Q: The target is a DUF6292 domain-containing protein from Amycolatopsis, with this sequence: MDIDDSTPQWRRLCHYVSEVAVAVGVGPEACCCSPDTRANAYIAVEHRIPRYAERDVALLWDEENGWAVAVETGCGEDLLVLHYLDGEITPAPDVVADFLDSVVLSTPAATPHPIG

The starting minibinder is: SPLSEEELKEEIIREIELLIKFIRRRELALIARFGKKGKELKKLAKKYPVLYEAVMVVLDELRKFKREMHSYSDEDFDEFIEFLEGVKERLKQ

Modelled complex:
């Protein structure tokens, strides 16, 4: 499919992102891909990261960097990227789901500061 | 503690304002945030018909927008923003 024909490429990206959304446990309402000249996508996941337990978590995708896990800041206006998934730009949905789970498990609640 | 009707209305308005902001900036993937937040707000708004319908109509129109936005002109984006502003204004009345 030619990059200049945005409708089939757009539909293919949306389908892939929706399959990743299913793999991470959310429906189509919680995911979206952008028709921008640099394709990108967002999935609003239900997972919580213990270090950032009060923040909503997202999966981000773009065609240069692939998938990343981020948390919302600035009352939802901004994102802090925590980790990028190494390797393929568009890996199988289960690979992305495993990546998200690994970030959750590897980012424990902050250790309380000792007094003294 | 549960939100009052007024607090819930303010939250819905704030979330629509964020949605408008993302669309104006053409950060279109971020509209998925409202997909998740709106579903949560719809559940909370079940006993407040005006609030419930406002969230429901935004979610329904956002689904259509997501399917078609790849072909939108600037005028098409402006029309969708005007729709969202209209929902906000109805809620403020």
């Amino acid at each position: 499919m030619d990059i200049d024909d945005s409708t089939p490429q757009w539909r293919r990206l949306c389908h892939y992102v929706s399959e990743v959304a299913v793999a991470v446990g959310v429906g189509p309402e919680a995911c979206c891909c952008s028709p921008d000249t640099r394709a990108n996508a967002y999935i609003a996941v239900e997972h919580r990261i213990p270090r950032y337990a009060e923040r909503d978590v997202a999966l981000l995708w773009d065609e240069e960097n692939g998938w990343a896990v981020a948390v919302e800041t600035g009352c939802g206006e901004d994102l802090l990227v925590l980790h990028y998934l190494d390797g393929e730009i568009t890996p199988a949905p289960d690979v992305v789901a495993d990546f998200l789970d690994s970030v959750v498990l590897s980012t424990p609640a902050a250790t309380p500061h000792p007094i003294g | 503690s549960p939100l009052s009707e007024e607090e819930l209305k303010e939250e819905i308005i704030r979330e629509i304002e964020l949605l408008i902001k993302f669309i104006r900036r053409r950060e279109l993937a971020l509209i998925a945030r409202f997909g998740k937040k709106g579903k949560e707000l719809k559940k909370l708004a079940k006993k407040y018909p005006v609030l419930y319908e406002a969230v429901m109509v935004v979610l329904d129109e956002l689904r259509k927008f997501k399917r078609e936005m790849h072909s939108y002109s600037d005028e098409d984006f402006d029309e969708f923003i005007e729709f969202l502003e209209g929902v906000k204004e109805r809620l403020k009345q």

A: Every structure and outcome here comes from computer prediction, with nothing measured in a lab.

Q: What does the binder mutation F22→G do?

A: It scores far below the starting design. In the binder's first helix, F22 rests against target E77, and with glycine no reliable complex is predicted. Glycine removes the side chain and tends to loosen helices, so either effect could be responsible.

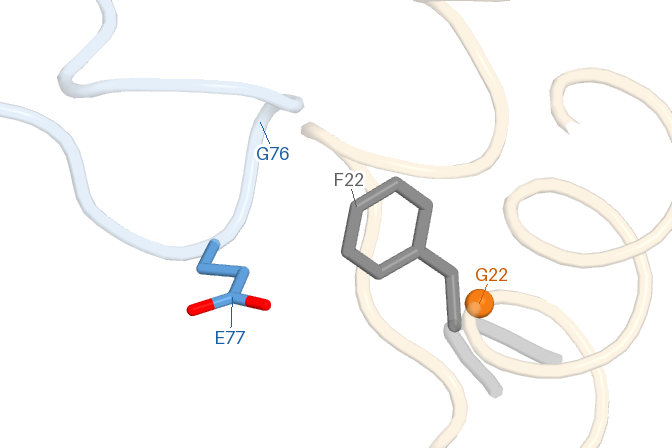
F22→G near target G76 and E77, with the old side chain gray, the new one orange and target residues blue. Throughout, dashed lines are the polar contacts of just the one model drawn; only those that persist from model to model count as bonds in the text.

Q: And A29→S, in the second helix?

A: The score is essentially unchanged, so the starting design remains the current lead. Alanine touches target A41. Serine, only a little larger, keeps that contact and adds a hydrogen bond to target N40, without evident benefit.

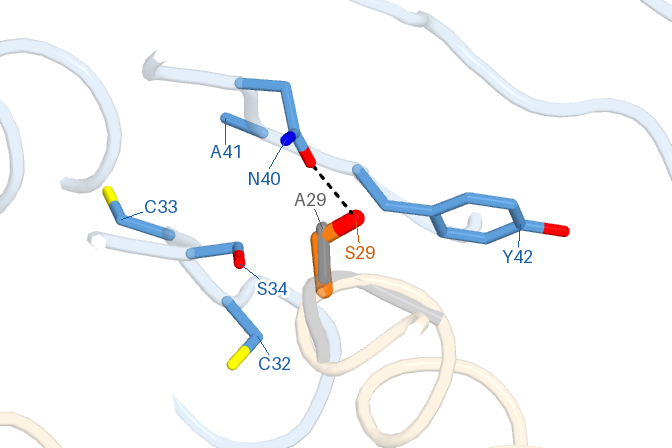
A29→S beside target N40 and A41.

Q: What about A32→V, along the same helix?

A: The calculation strongly disfavors it. A32 nestles among target A30, C31, C32 and Y42, whereas valine yields no dependable binding arrangement. Its branched side chain probably cannot fit where a methyl group does.

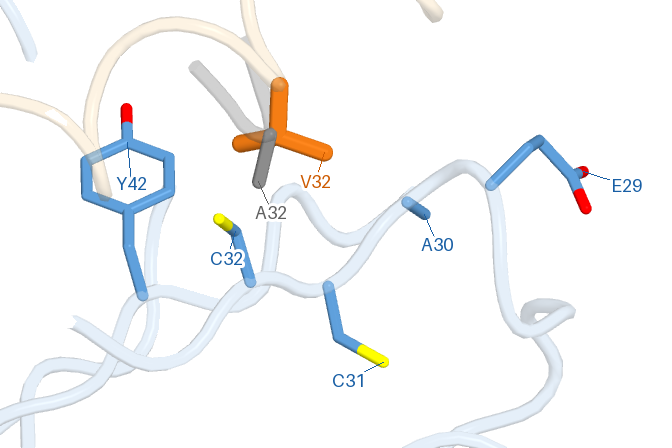
A32→V among target A30, C31, C32 and Y42.

Q: How does A29→R fare?

A: It is a poorer predicted binder. Arginine reaches beyond alanine's contact with target A41 to N40, Y42 and L60, and hydrogen-bonds to the backbone of A41 and W61. Fitting in a long, charged side chain may cost more than those contacts return.

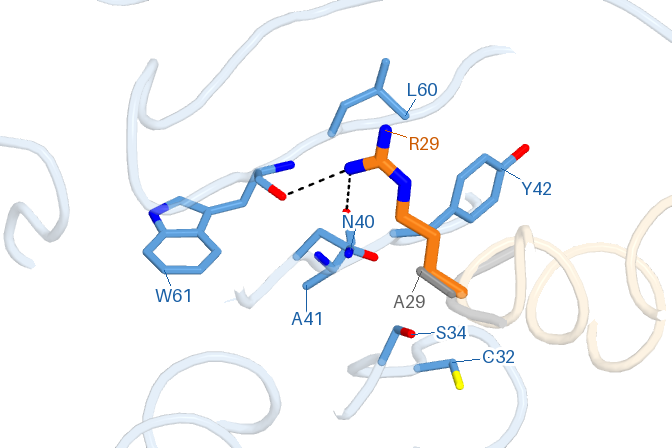
A29→R with target N40, A41, Y42, L60 and W61.

Q: The next step is K66→Y, in the third helix. What happens?

A: The modelled interaction gets much weaker. Lysine hydrogen-bonds to the backbone of target P28 and C31 and lies against C32. Tyrosine keeps only the C32 contact, and the salt bridge from binder K36 to target D56 also disappears. Lysine's amino group seems well suited to those backbone carbonyls.

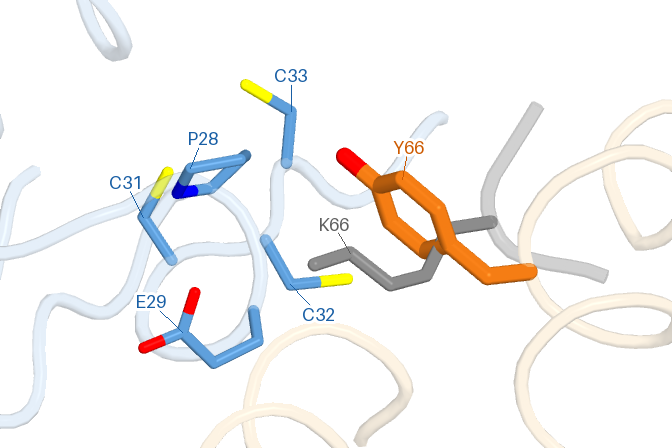
K66→Y near target P28, C31 and C32.

Q: What comes of G35→R, in the second helix?

A: It is far inferior by the score. Glycine just grazes target E29, while arginine leans on it and hydrogen-bonds to its backbone. However, binder A32 loses contact with target C32, and binder K36 with target E46. The added bulk may nudge the helix out of place.

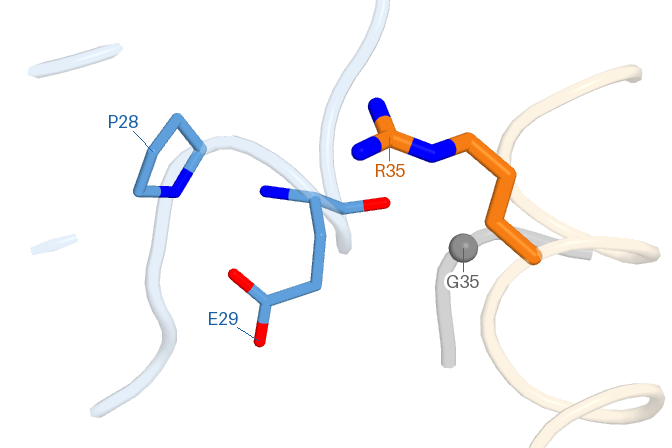
G35→R beside target P28 and E29.

Q: And K66→L?

A: This scores far below the current lead, with no credible complex. Leucine cannot make lysine's hydrogen bonds to the backbone of target P28 and C31. Together with tyrosine, it suggests that hydrophobic contact alone is insufficient here.

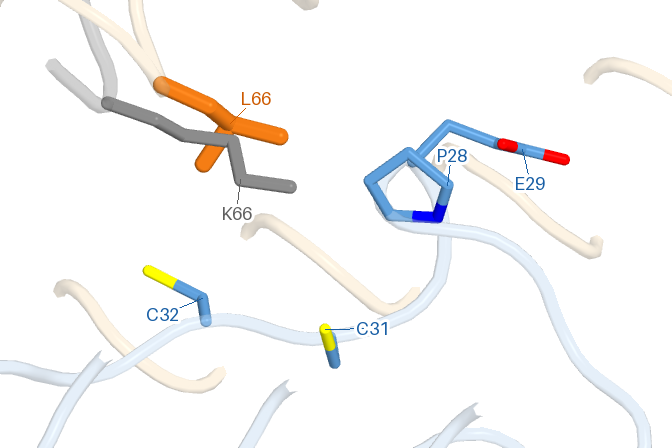
K66→L near target P28, C31 and C32.

Q: What does A29→G do?

A: It is a much poorer predicted binder, and its placement becomes uncertain. The methyl group that touched target A41 is gone, and the helix may be more flexible. Given serine and arginine, the position appears to want a small side chain.

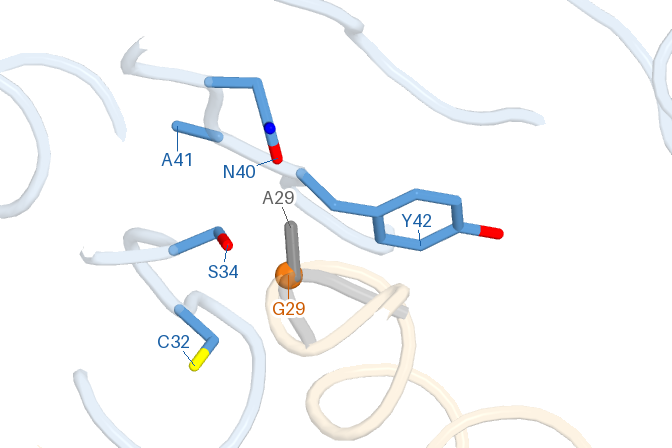
A29→G near target N40 and A41.

Q: What about reversing a charge in the second helix with R33→E?

A: The calculation heavily disfavors it. R33 lies against target Y42 and forms a salt bridge with target E72. Glutamate gives no trustworthy complex, plausibly because it replaces attraction to E72 with repulsion.

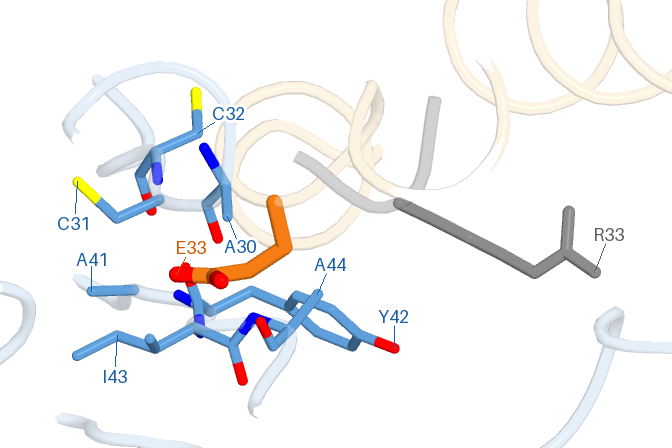
R33→E laid onto the earlier design's pose, near target A41, Y42 and A44.

Q: One turn along, how does K37→A fare?

A: The modelled interaction becomes far weaker. Lysine's salt bridge with target D56 is lost, alanine finds no stable partner, and the binder shifts. Binder I31 now meets target S34, N40 and A41, but binder L18 and K21 leave target E77, and binder A29 leaves target A41. The bridge may help fix the binder's orientation.

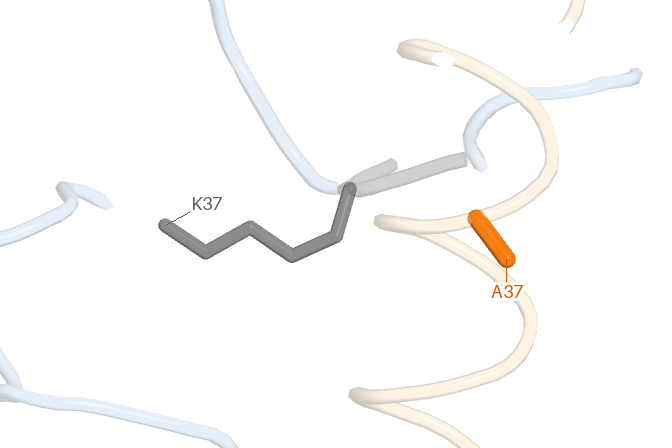
K37→A, with the old binder laid onto the new pose and no target residue close enough to draw.

Q: And K37→Q?

A: It is inferior by the score, though less so than alanine. Glutamine hydrogen-bonds to target D56 in place of the salt bridge, and binder K39 no longer rests against target E29. A neutral polar group seems to replace the positive charge only partly.

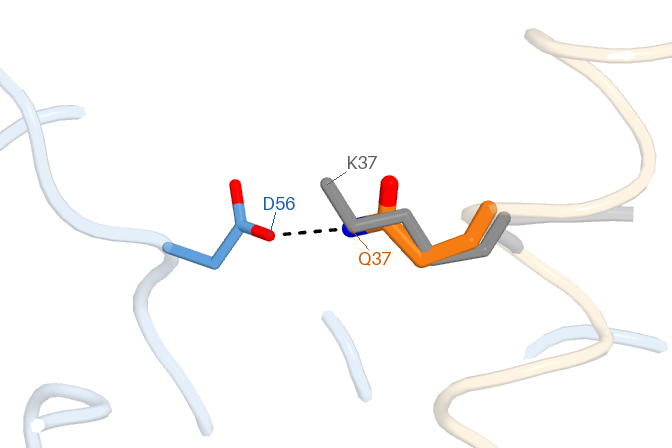
K37→Q facing target D56.

Q: What happens with F22→H?

A: It scores about level with the current lead, which stays. Histidine only brushes target G76 and E77, where phenylalanine sat against E77, and binder K36 loses its bridge to target D56. Since glycine was so costly, having a substantial side chain here may matter more than close contact.

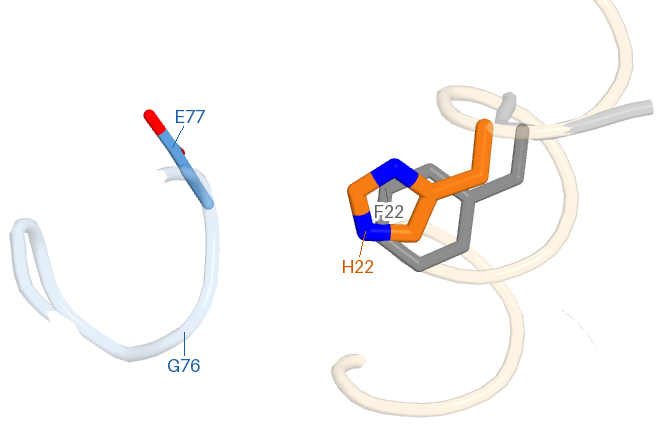
F22→H near target G76 and E77.

Q: What about H70→V, in the loop after the third helix?

A: It is a better predicted binder and becomes the current lead. Histidine touches target W10 and hydrogen-bonds to it. Valine gives up that bond but contacts both W10 and P35, whose rings likely suit a compact hydrophobic partner.

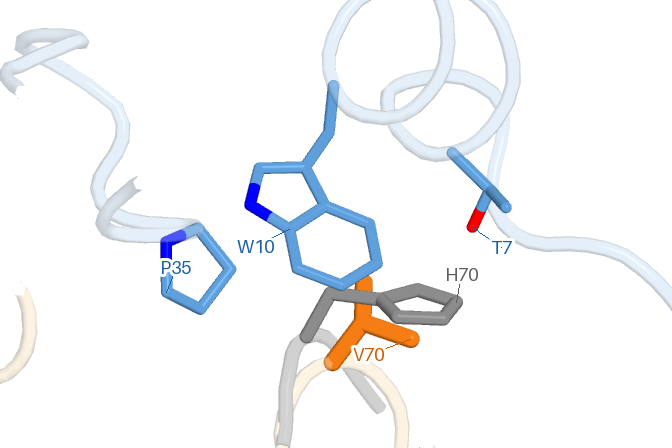
H70→V beside target W10 and P35.

Q: The next step is R26→F, in the loop after the first helix. How does it go?

A: It scores far below the current lead, and no convincing complex emerges. Arginine only skims target S34 and D36, so the contacts do not explain a loss this large.

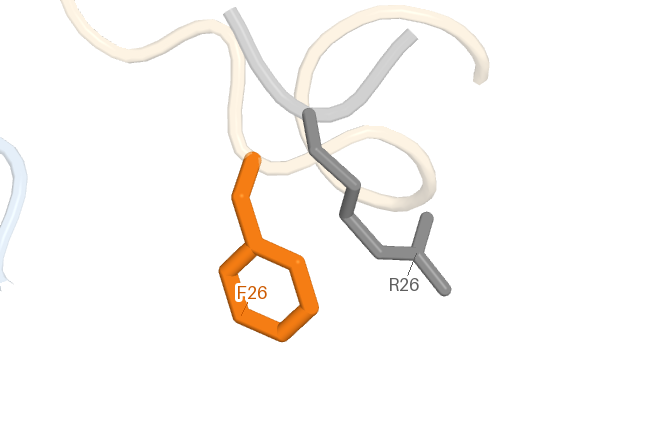
R26→F, with no target residue close enough to draw.

Q: And L30→F, in the second helix?

A: The calculation shows no real preference, so leucine stays. Phenylalanine keeps leucine's contact with target Y42 and reaches L79, while binder K39 stops resting against target E29. Extra hydrophobic surface here brings no apparent gain.

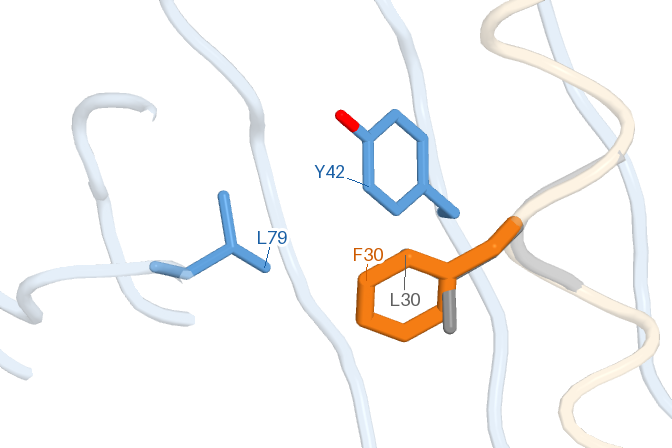
L30→F beside target Y42 and L79.

Q: What does L30→R do?

A: The modelled interaction gets stronger, and this mutation joins V70 in the current lead. Arginine keeps the contact with target Y42, adds L79, and hydrogen-bonds to the backbone of target G76 and E77. Phenylalanine also reached L79, so the hydrogen bonds, or a positive charge near this acidic stretch, probably make the difference.

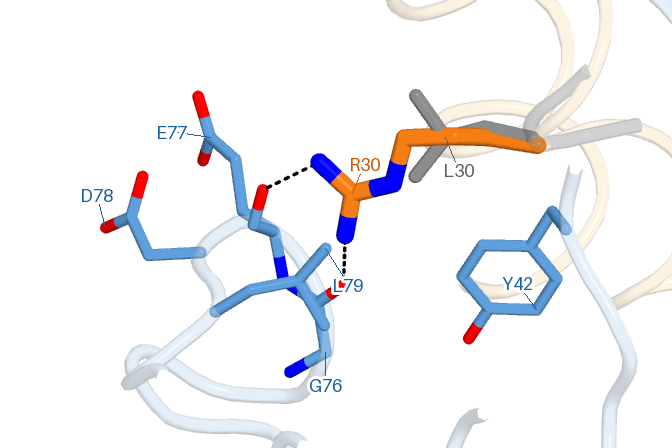
L30→R with target Y42, G76, E77 and L79.

Q: How does A32→I fare?

A: It is far inferior by the score, with no dependable placement on the target. Like valine, isoleucine is branched and probably overfills alanine's space among target A30, C31, C32 and Y42.

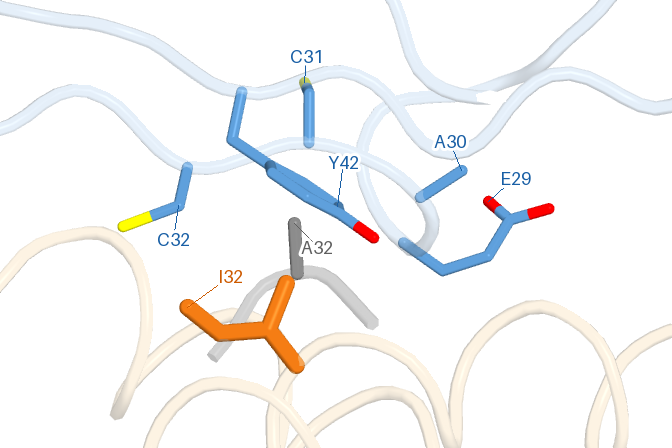
A32→I among target A30, C31, C32 and Y42.

Q: And V70→S?

A: It is strongly disfavored by the calculation. Valine covers target W10 and P35, and serine leaves no reliable complex. Smaller than both valine and histidine, and polar, it likely offers those rings too little surface.

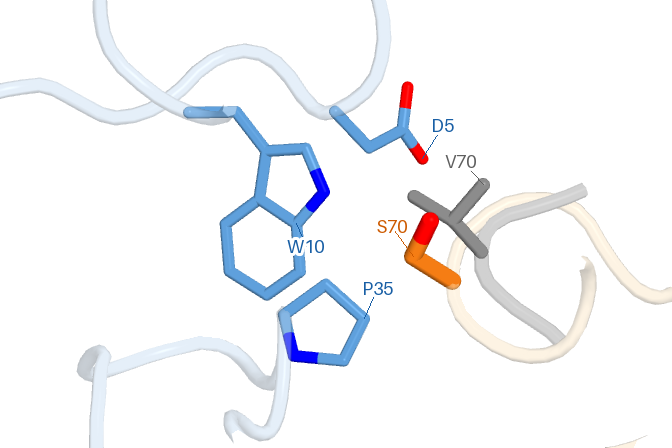
V70→S laid onto the earlier design's pose, near target W10 and P35.

Q: What about R25→Q, at the end of the first helix?

A: It is a much poorer predicted binder. In the current lead, R25 forms a salt bridge with target E77, and with glutamine the binder's position becomes uncertain. Losing the positive charge is a likely cause.

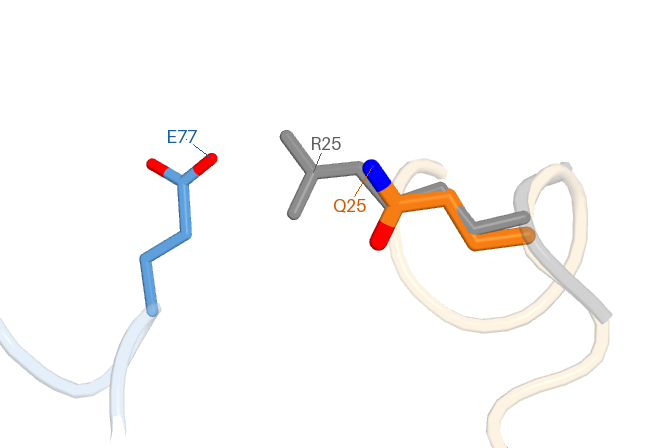
R25→Q laid onto the earlier design's pose, near target E77.

Q: Which design is best overall?

A: The one carrying H70→V and L30→R, which scores far above the start and has a confidently predicted interface. Its sequence is: SPLSEEELKEEIIREIELLIKFIRRRELARIARFGKKGKELKKLAKKYPVLYEAVMVVLDELRKFKREMVSYSDEDFDEFIEFLEGVKERLKQ

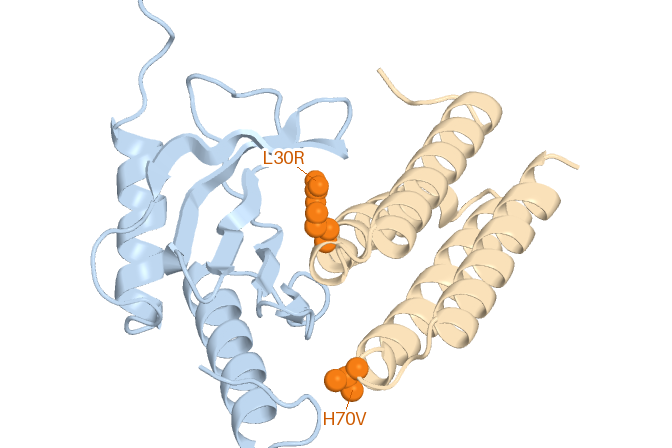
The final complex, target pale blue and binder pale orange, with the side chains that differ from the start as orange spheres.

Q: So what does this target want from a binder?

A: The predictions favor positive side chains facing its acidic residues: binder R25 at target E77, R33 at E72, and K37 at D56. Binder K21, K36 and K39 also form salt bridges, though their individual importance is untested. Long basic side chains are favored for reaching the target's backbone too, with binder R30 bonding to G76 and E77, and binder K66 to P28 and C31.

Where the second helix lies closest, the calculation prefers small residues: alanine at binder position 32, alanine or serine at 29, and glycine over arginine at 35. It favors compact, hydrophobic valine at binder position 70, against target W10 and P35, and accepts phenylalanine or histidine at 22.

The predictions argue against removing or reversing the tested positive charges, including R26, and against crowding the small positions, glycine at 22 or 29, and serine at 70. Added contacts alone do not ensure stronger predicted binding, as arginine at 29 and 35 shows.